The target is a SnoaL-like domain-containing protein.

Target sequence: MDQDYHRILEVVTRFQLVFDQKNWDAFDELLADQLEVDYFQFRGEPLCVVSCHEYKGSRQQALSHLRLQHNLSNPLIRIEQDQAWLECNYQIYRFSENDYFHSFGRYYFTLAKQQDHWKITRICQHLTKNIGNPRIHFSEVGQY

Starting minibinder: GFLEIAKQIKPGEKEVADELIAELREYKKKVSYKTFAKTADKVLKVALEKDKEVAKHIAIAFA

Modelled complex:
Amino acid sequence: MDQDYHRILEVVTRFQLVFDQKNWDAFDELLADQLEVDYFQFRGEPLCVVSCHEYKGSRQQALSHLRLQHNLSNPLIRIEQDQAWLECNYQIYRFSENDYFHSFGRYYFTLAKQQDHWKITRICQHLTKNIGNPRIHFSEVGQY
Amino acid sequence: GFLEIAKQIKPGEKEVADELIAELREYKKKVSYKTFAKTADKVLKVALEKDKEVAKHIAIAFA
Repeated sequence: MDQDYHRILEVVTRFQLVFDQKNWDAFDELLADQLEVDYFQFRGEPLCVVSCHEYKGSRQQALSHLRLQHNLSNPLIRIEQDQAWLECNYQIYRFSENDYFHSFGRYYFTLAKQQDHWKITRICQHLTKNIGNPRIHFSEVGQY
Repeated sequence: GFLEIAKQIKPGEKEVADELIAELREYKKKVSYKTFAKTADKVLKVALEKDKEVAKHIAIAFA
């Protein structure tokens, strides 16, 4: 059995579950210290390199007020020595108290094996379709 | 300010919205996320009065 295949799948699965469980510090085990984030196709954001700390903080601030569910399906994994690529469909569900915003598309992850642990080094998100009200991301922020 | 720019949005046209997105991205870097989100929500209220699809375009840039 190829242990790297299962480890890579677990890393990406756990990455999505961090959002659902809001256990943001778990990103430290899953993300490289620096990672490439390409959300340009998804939301027009310029490609950037960020620290794990910056990524964690930005996602926590933007999403902590919403109820979240992330699903992944149809994974395809390619492994070459200490590098790997995982692409999949995503289904992301975001709920406010009275409304929702859902996103469907594709994820492309690059991973590297670092000190016997697979870590995400690149995340790329391509949008197929959003449905619902994107304003929910802003209208309830700061109520804590 | 952002609200005056948002008032210039014309139905079916995204040019003002794209300018506004670029300016809001710079603003996001300079203030707390709480302050940014309150500003973005006010901008979106004005944009919705002009055109629902243009308002969605702005909101998705920060989703």

All structures and binding outcomes here are computed predictions, not laboratory measurements.

Trial 1 changes the binder's fourth helix with V54S and K56D. V54 has no lasting target contact, and K56 rests against target P134. The variant ranks far higher and becomes the template, the best design so far. D56 keeps that contact and forms a salt bridge with target R135, while binder D41 loses its own. Swapping a positive charge for a negative one beside an arginine probably helps, though V54S may contribute.

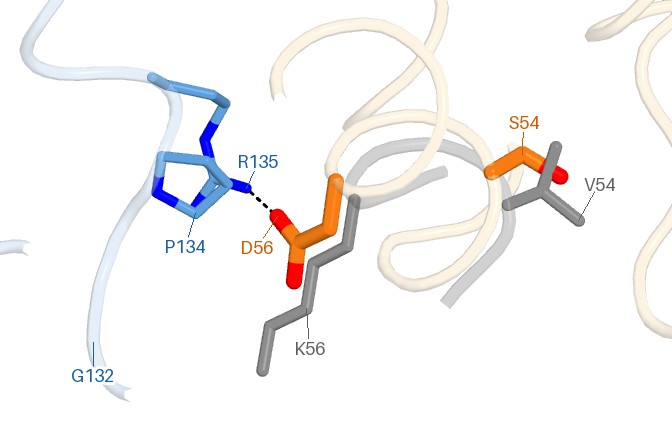
K56D and V54S near target P134 and R135, with old side chains gray, new ones orange and target residues blue. Dashes in these pictures mark polar contacts in a single prediction; the discussion ignores those that don't recur across predictions.

Trial 2 makes R25E and L44F. R25, in helix 2, hydrogen-bonds to the backbone of target R43 and G44 and touches E45. L44, in helix 3, lies against target R135 and F138. The result is a far poorer predicted binder. E25 loses its contacts, perhaps repelled by target E45, and F44 trades target F138 for P134.

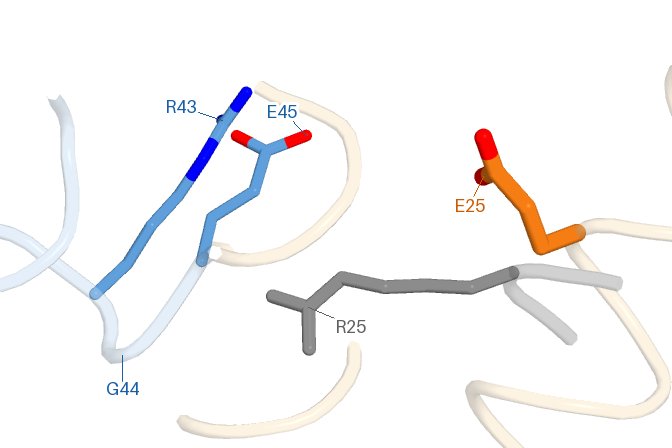
R25E beside target R43, G44 and E45.

Trial 3 combines D56E, I60M and F62L in helix 4. D56 contacts target P134 and R135, I60 meets target F101 and P134, and F62 meets target F138. This ranks higher and becomes the template. The binder repositions, releasing R25 and bringing its F36 and A37 against target F138, which L62 also touches. M60 reaches target F42 and F101, with a backbone hydrogen bond to target R43. E56 lies along target F101 and P134, and D41 takes back the salt bridge. Fuller cover of the target's aromatic rings may explain the joint gain.

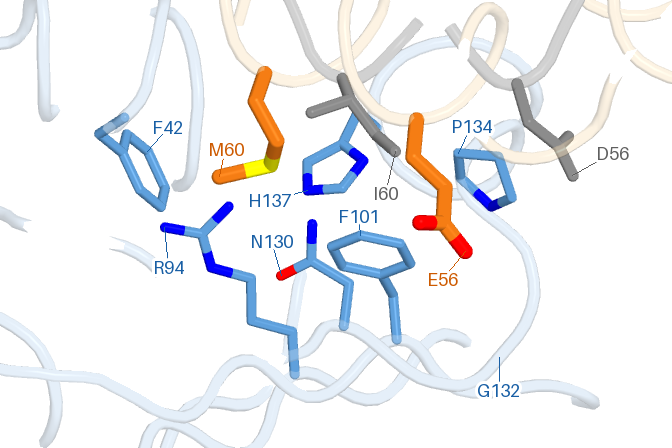
I60M and D56E with target F42, F101 and P134.

Trial 4 makes Y33H, M60Q and L62R. Y33 touches target Q61 and V141, while M60 and L62 cover target F42, F101 and F138. The variant ranks far lower. It has no reliable placement, plausibly because polar side chains suit those rings poorly.

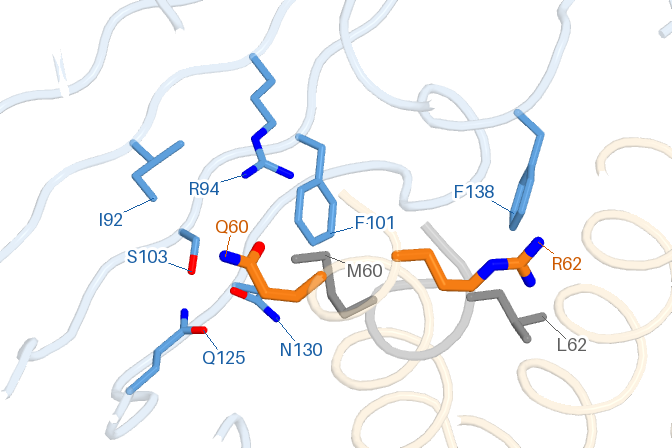
M60Q and L62R with target F101 and F138.

Trial 5 brings D41T, L48F and L62Y. D41 pairs with target R135, L48 leans on target P134 and R135, and L62 touches target F138. Predicted binding is much poorer. The binding mode is uncertain, so lost charge pairing and crowding are only possible causes.

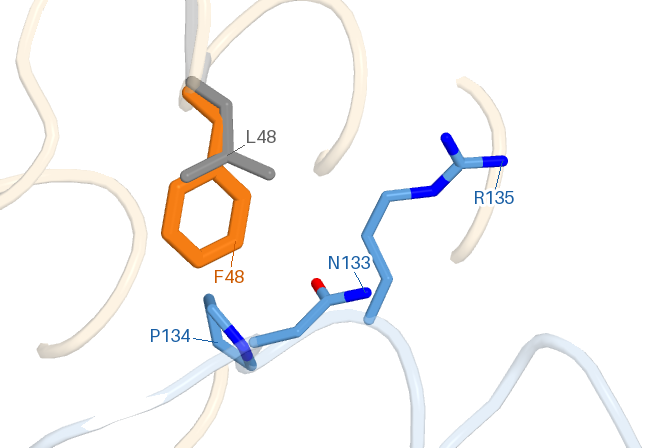
L48F, overlaid on the template's pose, near target P134 and R135.

Trial 6 makes K28Q and K45D. K28 grazes target Q61, and K45 lies beside target R135. The design ranks lower. D45 forms a salt bridge with that arginine, but the binder moves, parting L48 from target P134 and R135, and D41 from target F138. The lost packing seems to outweigh the new pair.

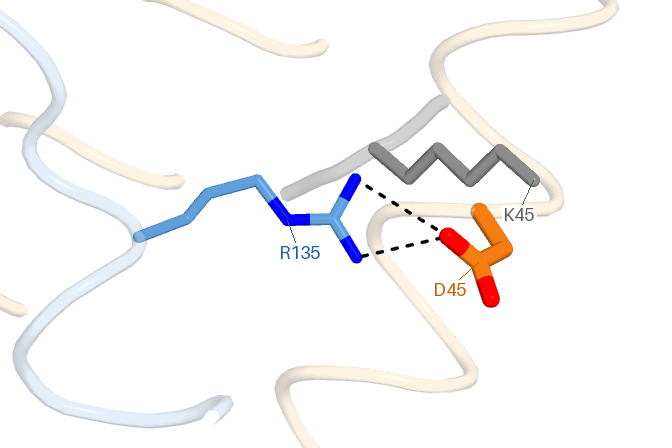
K45D beside target R135.

Trial 7 tests L44E, K45Q and A63K. L44 and K45 both touch target R135, and L44 also meets target F138. A63 sits against target H137, with a backbone hydrogen bond to target R59. This is a far poorer predicted binder, and it cannot be placed with confidence. Burying a charge at binder position 44 is one plausible cause.

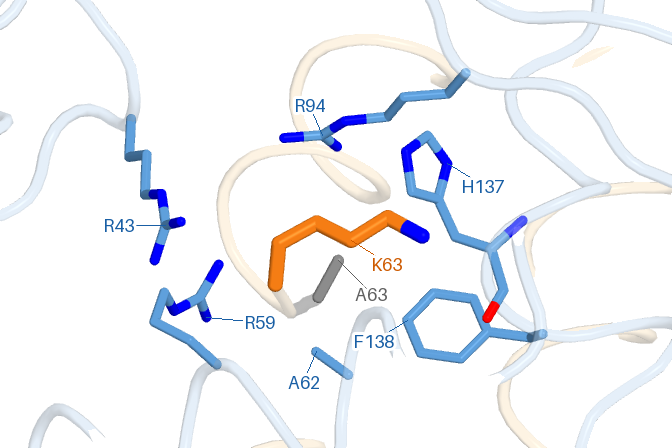
A63K, overlaid on the template's pose, near target R59 and H137.

Trial 8 enlarges two residues with A40I and M60W. A40 touches target F138, and M60 covers target F42 and F101. The pair ranks far lower. Both keep those partners and W60 adds target N130, but its backbone bond to target R43 is gone and binder F36 leaves target F138. The extra bulk may prevent close seating.

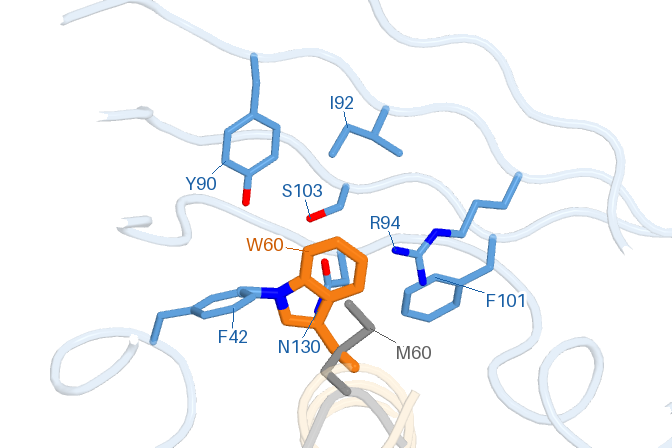
M60W among target F42, F101 and N130.

Trial 9 makes K28Q, L44W and A59I. K28 brushes target Q61, L44 meets target R135 and F138, and A59 meets target P134. A much poorer predicted binder results. In an altered pose, I59 reaches target F138 while W44 and D41 lose it, which suggests crowding around the ring.

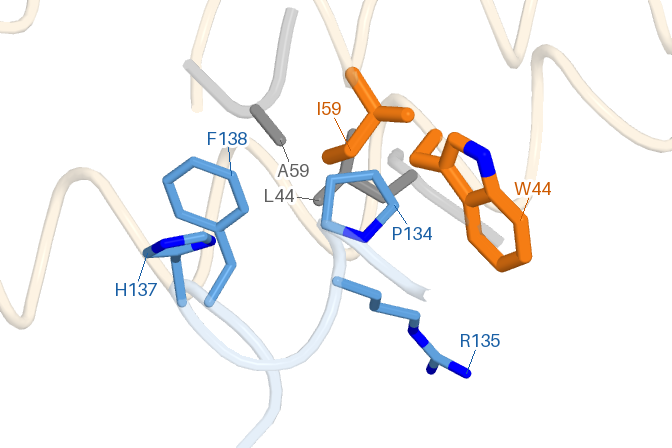
A59I and L44W with target P134, R135 and F138.

Trial 10 pairs D41Y with L48Q. D41 holds the salt bridge to target R135, and L48 touches target P134 and R135. The variant ranks lower. Both new residues hydrogen-bond to the arginine, and Q48 also to target N133, but these neutral bonds apparently cannot replace the charge pair and the proline contact.

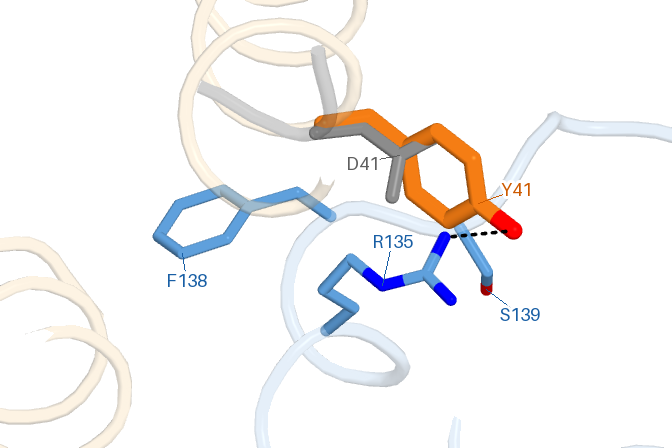
D41Y with target R135, F138 and S139.

Trial 11 makes A37K and L62F. Both old residues touch target F138, and A37 also meets target V141. It ranks far below the template. The binder resettles, losing target V141 from positions 33 and 37, along with the D41 salt bridge. Earlier templates carry F62, so the long, charged lysine is the likelier cause.

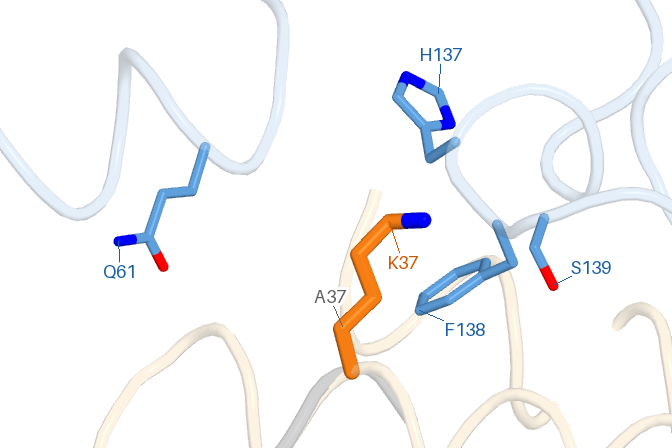
A37K near target F138, with the old binder overlaid on the new pose.

Trial 12 combines D18E, A37K and H57Y. D18 has no stable contact, A37 meets target F138 and V141, and H57 skims target R43. Predicted binding is poorer. K37 pairs with target E140, and Y57 touches target F42 and bonds to the R43 backbone. However, target V141 and binder F36 again lose contacts, which may matter more.

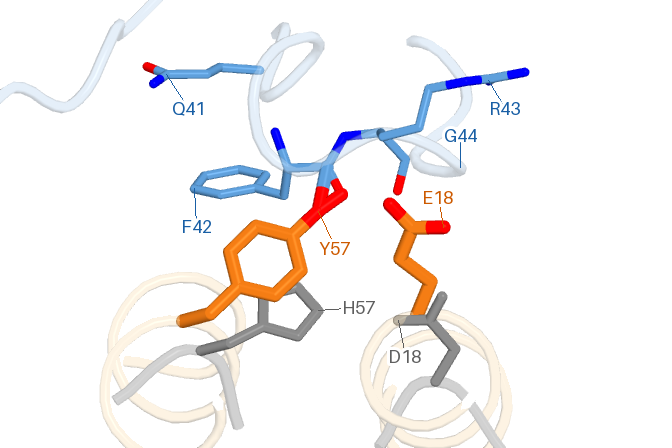
H57Y and D18E near target F42, R43 and G44.

Trial 13 makes R25M and Y33S. R25 only brushes target E45, while Y33 spans target Q61 and V141. The design ranks far lower. The binder reorients, with M25 against target Y39 and C48, and neither S33 nor A37 reaches target V141. Serine is probably too small to replace the ring.

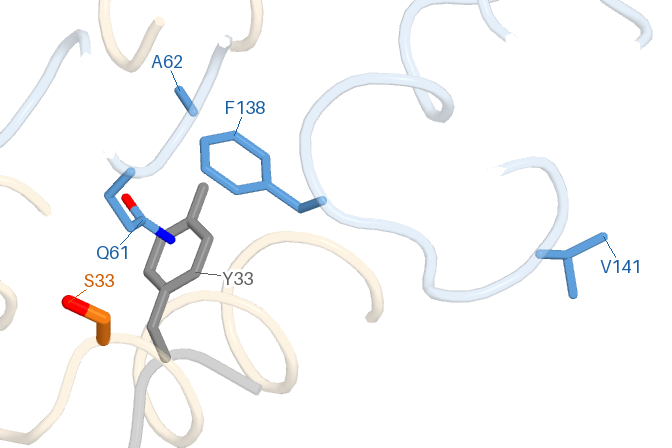
Y33S with target Q61 and V141.

Trial 14 tests A55L and A59E. A55 grazes target P134, and A59 sits against it. The outcome is a far poorer predicted binder. E59 gains a salt bridge to target R135, but L48 loses its contacts. As in trial 6, a new charge pair seems to displace useful packing.

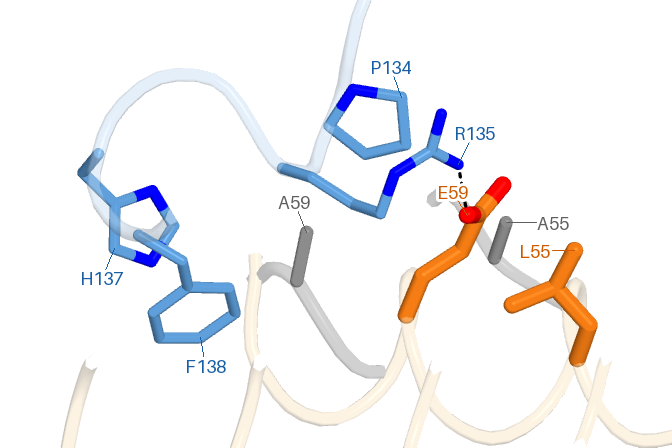
A59E and A55L beside target P134 and R135.

Trial 15 makes V16I, E53D and E56S. Of these, only E56 steadily touches the target, at F101 and P134. The variant ranks about the same, and the template stays. S56 meets target F101 and N130, suggesting that binder position 56 needs no negative charge in this pose.

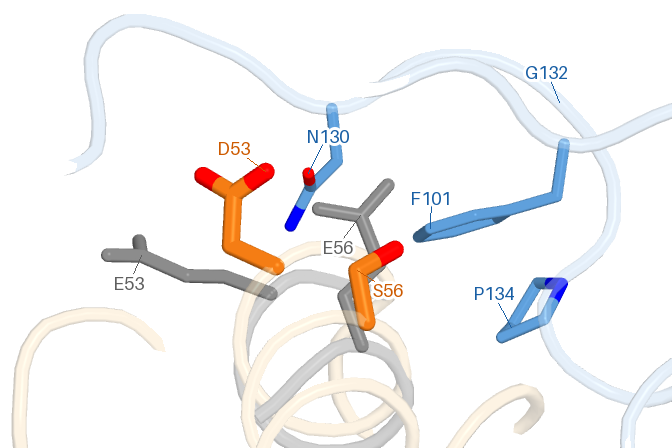
E56S and E53D with target F101, N130 and P134.

Trial 16 brings D41E and A55M. D41 pairs with target R135, and A55 lightly touches target P134. This ranks lower. M55 settles against both target residues, while K45 and L48 lose their contacts and E41 forms no salt bridge. The longer side chains may disturb the fit around the arginine.

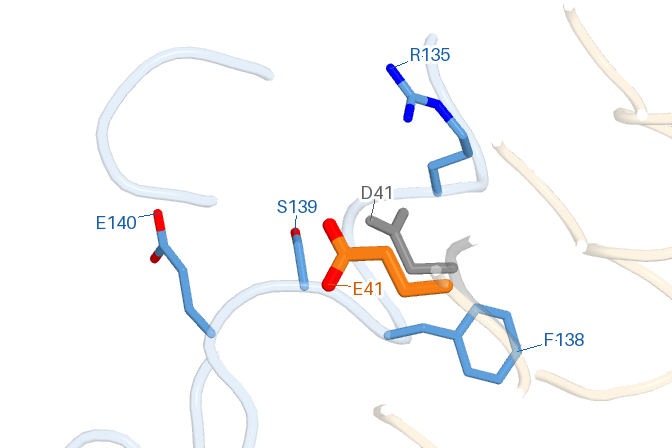
D41E with target R135, F138 and S139.

Trial 17 makes Y33N and L44E. Y33 covers target Q61 and V141, and L44 covers target R135 and F138. Predicted binding is far poorer. No dependable pose emerges, probably because two hydrophobic contacts turn polar at once.

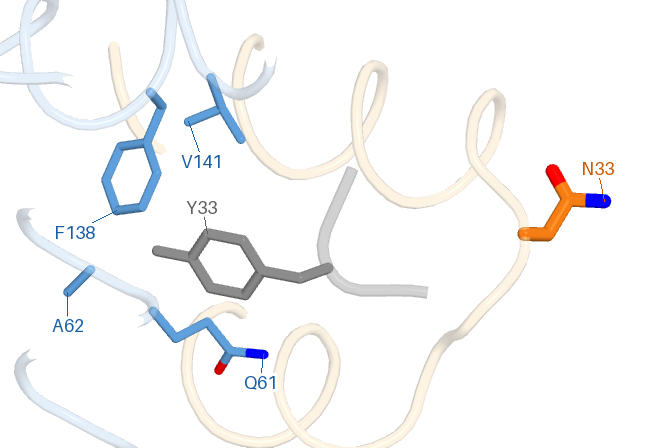
Y33N, overlaid on the template's pose, near target Q61 and V141.

Trial 18 changes helix 2 with R25H and K28N, where the old residues skim target E45 and Q61, respectively. The variant ranks lower. H25 has no lasting contact and N28 still skims the target, differences too small to explain the result.

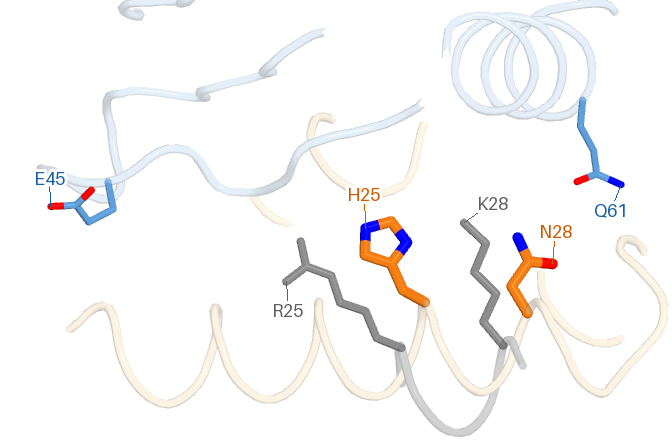
R25H and K28N near target E45 and Q61.

Trial 19 makes L48V, E56V and L62M. L48 touches target P134 and R135, E56 meets target F101 and P134, and L62 meets target F138. It is a poorer predicted binder. M62 keeps its partner and V56 meets target F101 and N130, but V48 only grazes target P134. Its shorter reach may be the cost.

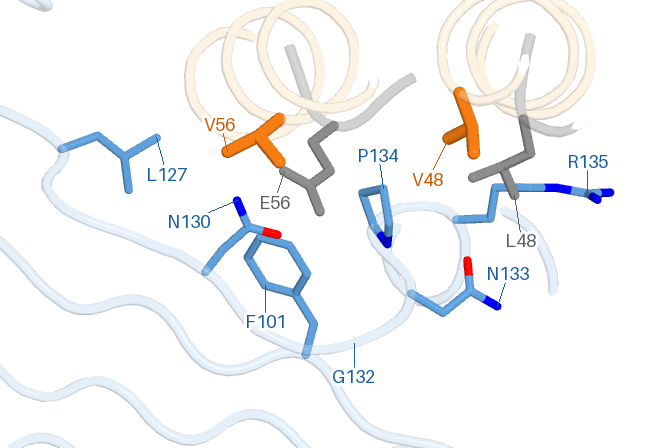
E56V and L48V with target F101, N130, P134 and R135.

The best design overall comes from trial 3. It carries V54S, K56E, I60M and F62L relative to the start and ranks far higher than it.

Final sequence: GFLEIAKQIKPGEKEVADELIAELREYKKKVSYKTFAKTADKVLKVALEKDKESAEHIAMALA

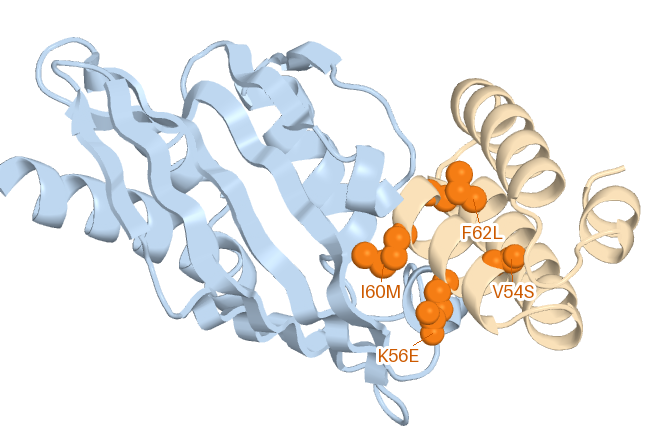
The final complex, with the target pale blue, the binder pale orange and side chains that differ from the start as orange spheres.

The predictions favor a close, mostly hydrophobic fit around target F138, supplied by binder F36, L44 and L62 and the small A37 and A40. They also favor tyrosine at binder position 33 for target Q61 and V141, and a flexible methionine at 60 for target F42 and F101. Target P134 suits leucine at binder position 48 and alanine at 59, and target R135 suits a short acid at 41. Binder position 56 appears to accept either an acid or serine.

Because the changes come in groups, these preferences are inferences. They argue against polar replacements at binder positions 33, 44, 60 and 62, against more bulk at 37, 40, 44, 59 and 60, and against new salt bridges that cost existing packing.